The target is a nuclear transport factor 2 family protein from Nocardioides ochotonae. Its binding site combines an alanine-rich helical stretch, a few strand residues and a short helix near the C-terminus.

Target sequence: MTLEELLAHAEITDLVHARLHCLDTKDWDRYGGFHTRDVVSRTWGDFPDDSAAAAAVVGRDALVAAVRTALGGPVPVTTVHRVQLADLRVTSSTTAEGTWSMEDRLWWEHADGLEHLHGWGHHQETYRLEDTWLVASRTLQRTRVERTPGYFDHLETSV

The starting design is an 84-residue minibinder that meets this site mainly with its strands: GRTLLRNKTIDIEDIDEPEVYVVPVKNEGSVIWVFVEYFPNGDVDVTVLRQDPDTGAMSTDTDDIDVDVEVVDGKIIVEIFKLN

Computed backbone of the complex, before any changes:
């Protein structure tokens, strides 16, 4: 491993942790800046066909808007994301790929009680060096989810 | 015919870059996500995704959904319908 590659590992690790910290603290002013402008984010990790590809949230602004709406709306969602590095590979002077083992917990409260999701899985991510290392794509591949029946009840329902 | 699922009015502020507004609604065991991109020149672009609440999977299978968007008097009016 070259010195340049070692420094990239450290910077990408800081990027990944800072991104999730901002997500969990709802720091929307900083959250977007961890991603390339053309970032692709997918919550379901199977890519065998074009319709799965079309289901991604594409673009920094769309990603921030979607996450802010899902987590920071009229019923705020409390989140905890924990990750552990599984594999990180610098693929060029400006590109890298990472796999992070992840566990998350989400909580929200509405009139009928407390709801939660506890999830396990992996983030498959790519990174690109611009002024700094940024997330260029991510896919969440769930291995297990335990949730209460009201997982999406914090969103508005049909009239 | 069509059935109204949600009506949302968004106040527009002066902008110098495109801004994305997100309007979700639960319908028949899934979540419909409507993304409205508003441009400084007044143009609007609309994207609609369906999310499976059990898996979180996103889909463009939204042929049963109709979205009307109108920009008037400094507001964006978004109406989301289920097609019957």
């Amino acid at each position: 491993m070259t010195l340049e590659e070692l420094l990239a590992h450290a910077e990408i690790t800081d990027l990944v942790h800072a991104r999730l910290h901002c997500l969990d603290t709802k720091d929307w002013d900083r959250y977007g800046g961890f991603h390339t402008r053309d970032v692709v984010s997918r919550t379901w990790g199977d890519f065998p066909d074009d319709s799965a590809a079309a289901a991604a949230v594409v673009g920094r602004d769309a990603l921030v808007a979607a996450v802010r709406t899902a987590l920071g709306g009229p019923v705020p969602v409390t989140t905890v994301h924990r990750v552990q590095l599984a594999d990180l590979r610098v693929t060029s002077s400006t590109t890298a790929e990472g796999t992070w083992s992840m566990e998350d917990r989400l909580w929200w409260e509405h009139a009928d009680g407390l709801e939660h999701l506890h999830g396990w899985g992996h983030h498959q991510e790519t990174y690109r060096l611009e002024d700094t290392w940024l997330v260029a794509s991510r896919t969440l591949q769930r291995t297990r989810v335990e949730r209460t029946p009201g997982y999406f009840d914090h969103l508005e329902t049909s009239v | 015919g069509r059935t109204l699922l949600r009506n949302k009015t968004i106040d527009i502020e002066d902008i110098d870059e495109p801004e994305v507004y997100v309007v979700p609604v639960k319908n028949e065991g899934s979540v419909i996500w409507v993304f409205v991109e508003y441009f400084p020149n007044g143009d609007v672009d609309v994207t609609v995704l369906r999310q499976d609440p059990d898996t979180g999977a996103m889909s463009t299978d939204t042929d049963d959904i109709d979205v009307d968007v109108e920009v008037v008097d400094g507001k964006i009016i978004v109406e989301i319908f289920k097609l019957n």

All structures and binding effects here are computed rather than measured, so they may be mistaken. Each variant makes one or two swaps in the binder and is compared with the running best, initially the starting design.

L49R makes the predicted binding far worse. The binder's L49, on its fourth strand, only grazes the target's A55 and A56, yet with arginine there the model finds no convincing complex. Those alanines offer nothing to balance a positive charge, which may contribute.

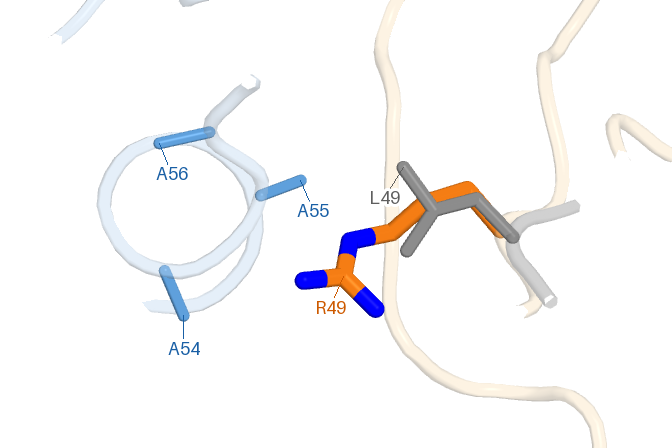
L49R beside target A54, A55 and A56, with the old side chain gray, the new one orange and target residues blue. The close-ups each come from a single predicted structure, whose polar contacts are dashed; only those that persist from model to model count as bonds in the text.

If L49Y goes in instead, the target is expected to find the binder a much looser partner. Leucine's light touch on the alanines again gives way to an uncertain placement. Tyrosine is neutral, so charge cannot be the whole story.

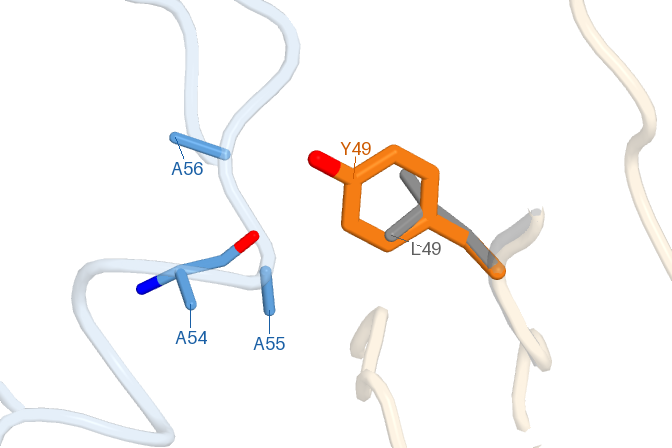
L49Y with target A54, A55 and A56.

The model estimates that L49K sharply diminishes binding. Lysine is flexible, but it is longer than leucine and ends in a charge, and no reliable pose emerges beside the target's alanines.

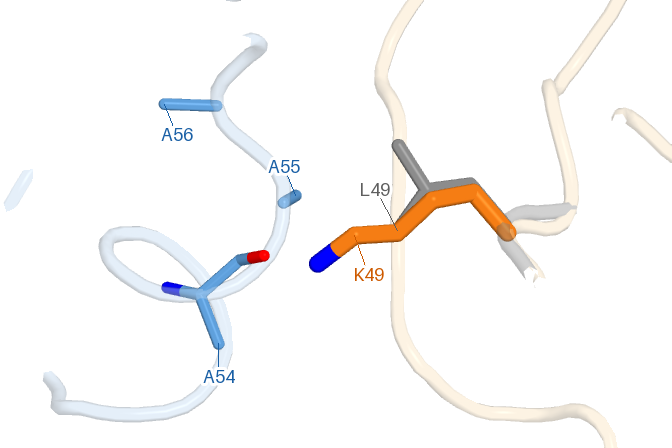
L49K with target A54, A55 and A56.

Once V22I is in the sequence, predicted affinity is far lower. V22, on the binder's second strand, rests against A65, A66 and T69 of a target helix. Isoleucine adds just one carbon, yet the docking becomes uncertain, suggesting there is little room to spare.

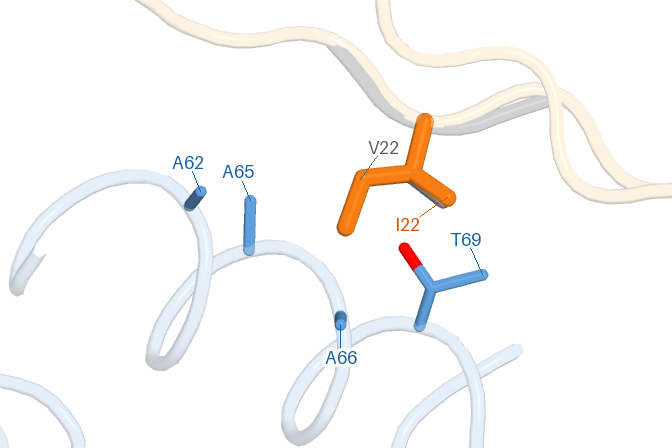
V22I with target A62, A65, A66 and T69.

L49E probably leaves the binder holding far less tightly, with no dependable modelled complex. Positive, negative and aromatic replacements have now fared alike. Leucine's slight contact with the target hardly explains this, though its size and hydrophobicity may help maintain the binder's own sheet.

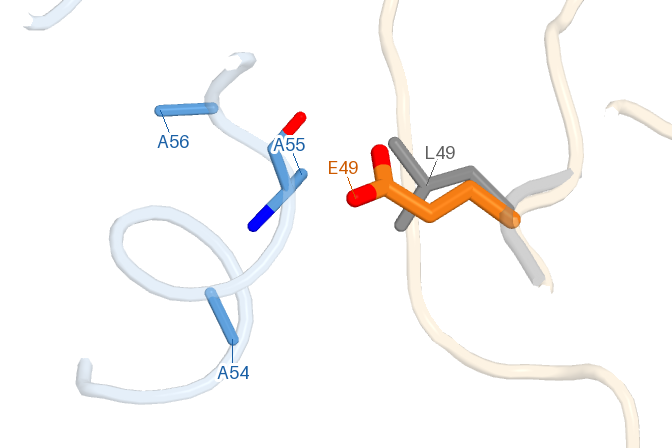
L49E with target A54, A55 and A56.

Together, D54Q and A57E make the computed binding far worse. The binder's loop residue D54 forms a salt bridge with target R147, while its fifth-strand A57 lies against target W44. The variant has no clear pose, which could reflect the missing charge at 54, a bulkier charged group beside the tryptophan, or both.

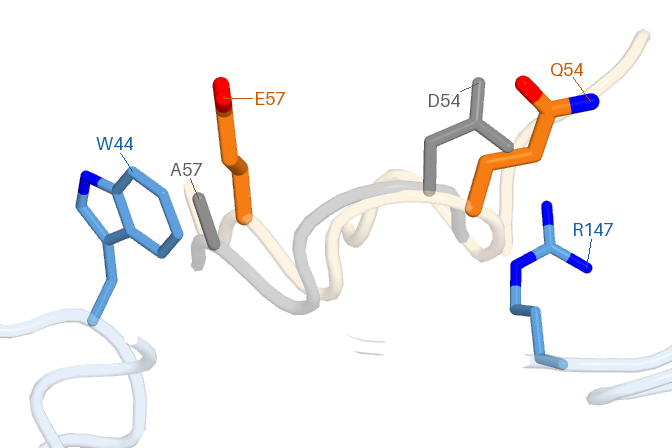
D54Q and A57E with target W44 and R147.

With P24S and T60R built in, the binder is predicted to be a much looser partner. Its second-strand P24 sits against target T69 and L155, whereas its loop residue T60 has no consistent contact. Serine gives up a nonpolar ring and arginine adds bulk and charge, so either might be why the complex no longer settles.

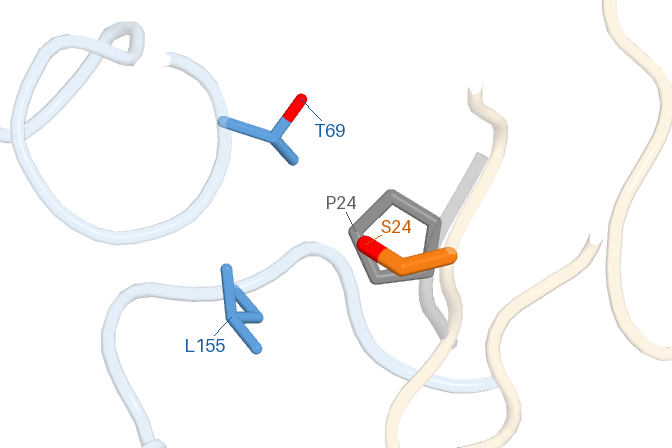
P24S with target T69 and L155.

By the model's estimate, S59I diminishes binding. Serine on the binder's fifth strand brushes target A55, and isoleucine merely brushes target A53 and A55. Elsewhere, binder R6 loses its packing and salt bridge with target E156, apparently with little in return.

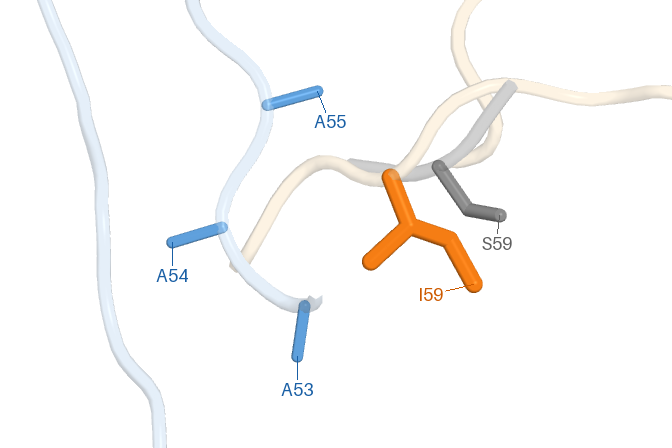
S59I with target A53, A54 and A55.

Once V22T and P53V are both present, expected affinity is far lower. Threonine puts a hydroxyl where binder V22 meets the target helix, and valine replaces a rigid loop proline that leans on target F152. No trustworthy pose remains, and the two effects cannot be separated.

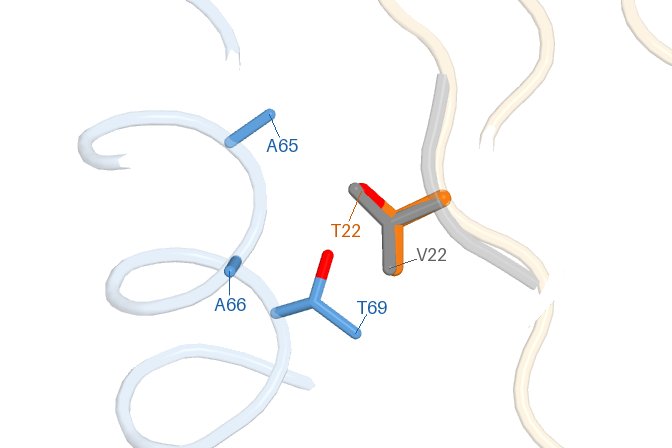
V22T with target A65, A66 and T69.

G56L, the prediction says, leaves the binder holding more tightly. Glycine on its fifth strand only skims target T43, but leucine reaches target L117, R142, V145 and F152. Covering this largely hydrophobic patch plausibly drives the gain, and binder P53 also picks up a backbone hydrogen bond to target R147.

The gain comes even though binder R6 lets go of target E156 and binder M58 loosens from target A55, so the R6 salt bridge seems dispensable. This variant becomes the running best.

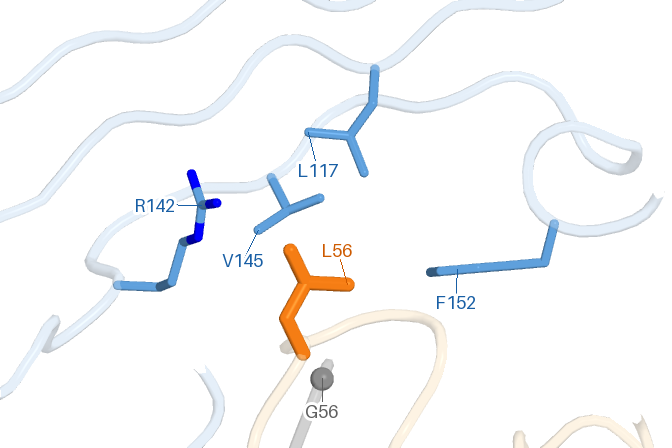
G56L with target L117, R142, V145 and F152.

Adding P53E makes the modelled binding far worse. Proline supplies that backbone bond to target R147 and contact with target F152. Glutamate might look like a good match for the arginine, but it yields no credible complex, perhaps because a carboxylate suits the neighboring aromatic ring poorly.

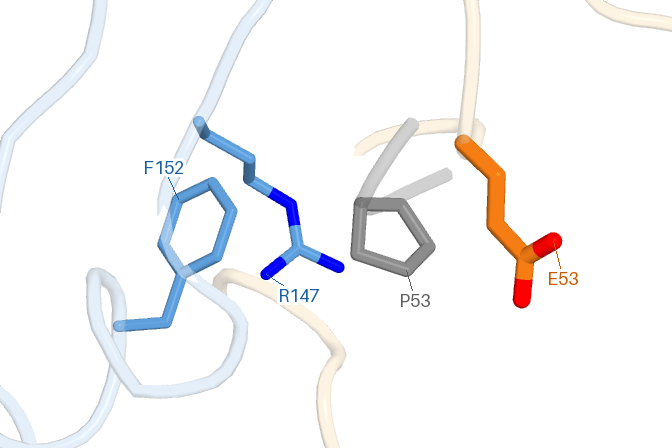
P53E with target R147 and F152.

If V22S is introduced, the target is predicted to find a far looser partner. Serine is smaller and more polar than the valine that fits against target A65, A66 and T69, and the binder's placement becomes unclear. Taken with V22I, this suggests that the spot is selective for valine's size and nonpolar shape.

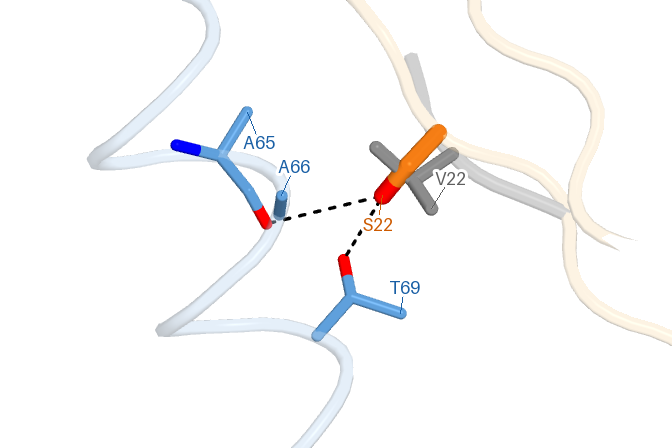
V22S with target A65, A66 and T69.

The model estimates that Q51I with M58P greatly reduces binding. On the binder's fourth strand, isoleucine turns a glancing contact with target F152 into packing against both F152 and W44. On the fifth, proline settles onto target A55, which methionine only brushes.

Binder W33 loses contact with target L155, but the contacts alone do not account for so large a drop. One possibility is that proline, lacking a backbone NH, disrupts strand hydrogen bonding.

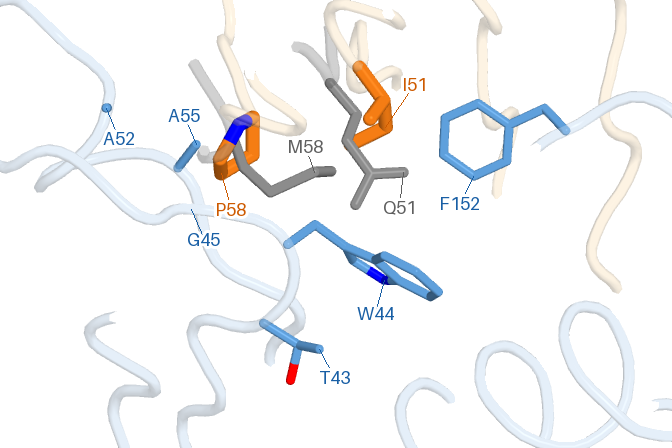
Q51I and M58P with target T43, W44, G45, A52, A55 and F152.

With L56I in the sequence, computed affinity is far lower. Leucine nestles among target L117, R142, V145 and F152, while its isomer gives no well-defined complex. Isoleucine branches closer to the backbone, so shape appears to matter here as well as hydrophobicity.

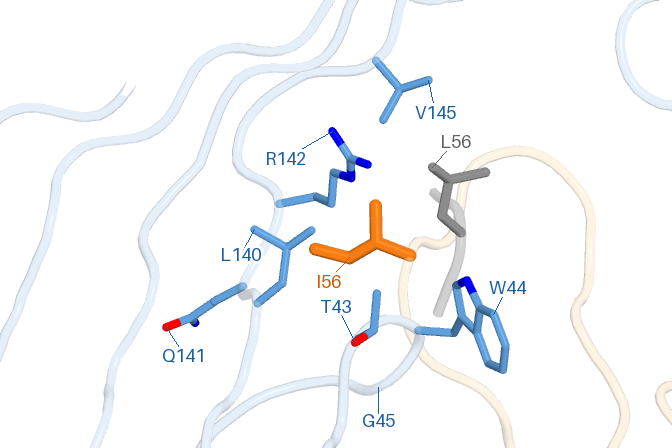
L56I with target T43, W44, G45, L140, Q141, R142 and V145.

F35Y is expected to leave the binder attached far less tightly. F35, on its third strand, presses against target V57 and A66, and the tyrosine version cannot be placed with confidence. The added hydroxyl may crowd these nonpolar residues or be buried without a hydrogen-bond partner.

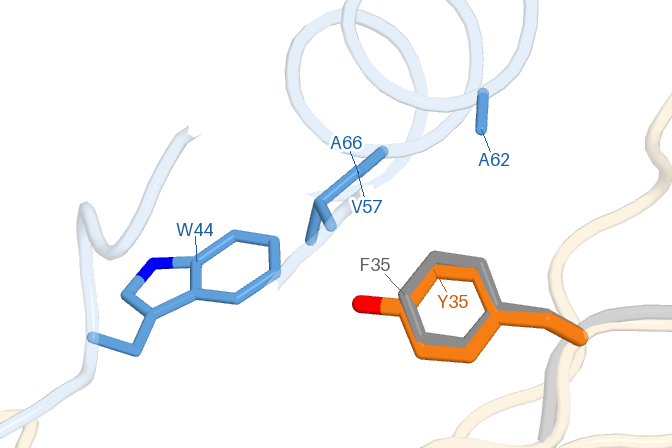
F35Y with target W44, V57, A62 and A66.

T60S makes the predicted binding better. In the running best, the binder's loop residue T60 rests on target A55, which serine only grazes, and binder V20 also loses its packing on target A65. These thinner contacts do not explain the improvement. T60S joins G56L in the running best.

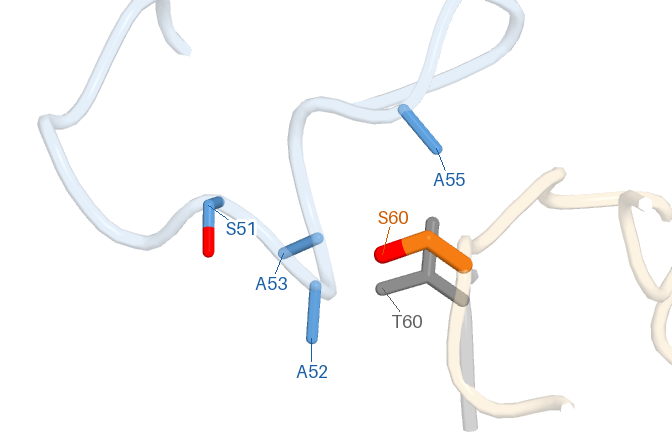
T60S with target S51, A52, A53 and A55.

If P53E is put into this updated design, the modelled binder is a much looser partner. Proline's backbone bond to target R147 gives way to an unresolved pose, so the serine at binder position 60 does not rescue glutamate.

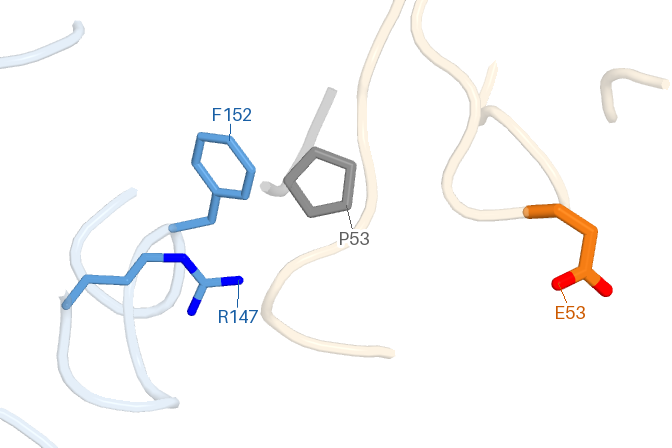
P53E in the T60S background, with target R147 and F152.

The model estimates that N7R and P53Y together boost binding. Position 7, on the binder's first strand, has no steady target contact before or after. Tyrosine at 53 keeps the backbone bond to target R147 and packs against both R147 and F152, while binder S60 gains contact with target A54.

An aromatic ring can lie favorably against arginine and phenylalanine, which offers a plausible explanation, but neither swap is tested alone. Both are carried forward.

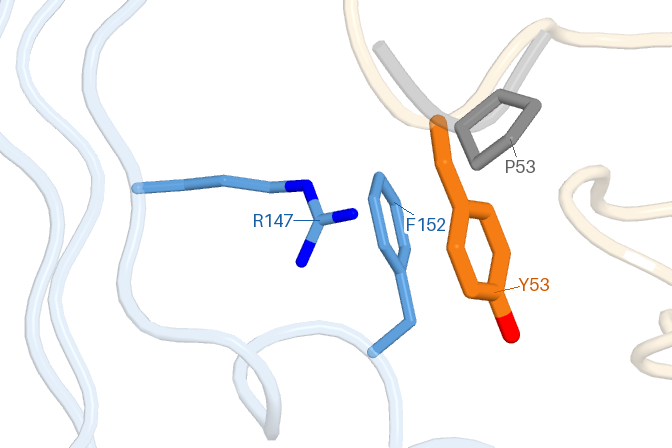
P53Y with target R147 and F152.

The best design overall carries N7R, P53Y, G56L and T60S. It is predicted to bind far better than the start, with a confidently modelled interface.

Final sequence: GRTLLRRKTIDIEDIDEPEVYVVPVKNEGSVIWVFVEYFPNGDVDVTVLRQDYDTLAMSSDTDDIDVDVEVVDGKIIVEIFKLN

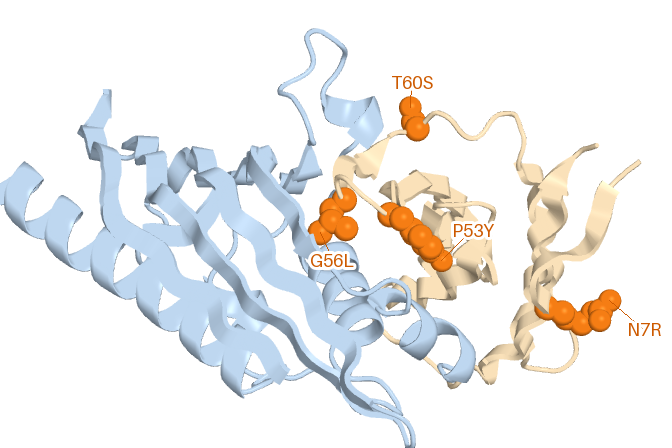
The final complex, with the target pale blue, the binder pale orange and side chains that differ from the start as orange spheres.

Against this target, the predictions favor a closely fitted, mostly nonpolar sheet. Binder V20, V22, P24, W33 and F35 cover the target helix from D61 to A70, while binder V31 meets target F152 and L155. Leucine is preferred at binder position 56, reaching target L117, V145 and F152, with a small alanine at 57 against target W44.

Polar contacts complete the fit. Binder K26 and D54 form salt bridges with target D153 and R147 respectively, and binder M58 pairs its backbone with target T43. The predictions also favor serine at binder position 60 and tyrosine at 53, the latter tested only alongside R7.

In the binder, they argue against resizing V22, adding a hydroxyl to F35, moving the branch point of L56, or placing glutamate at 53 or isoleucine at 59. They also favor keeping L49 over charged or aromatic replacements, however little of the target it touches.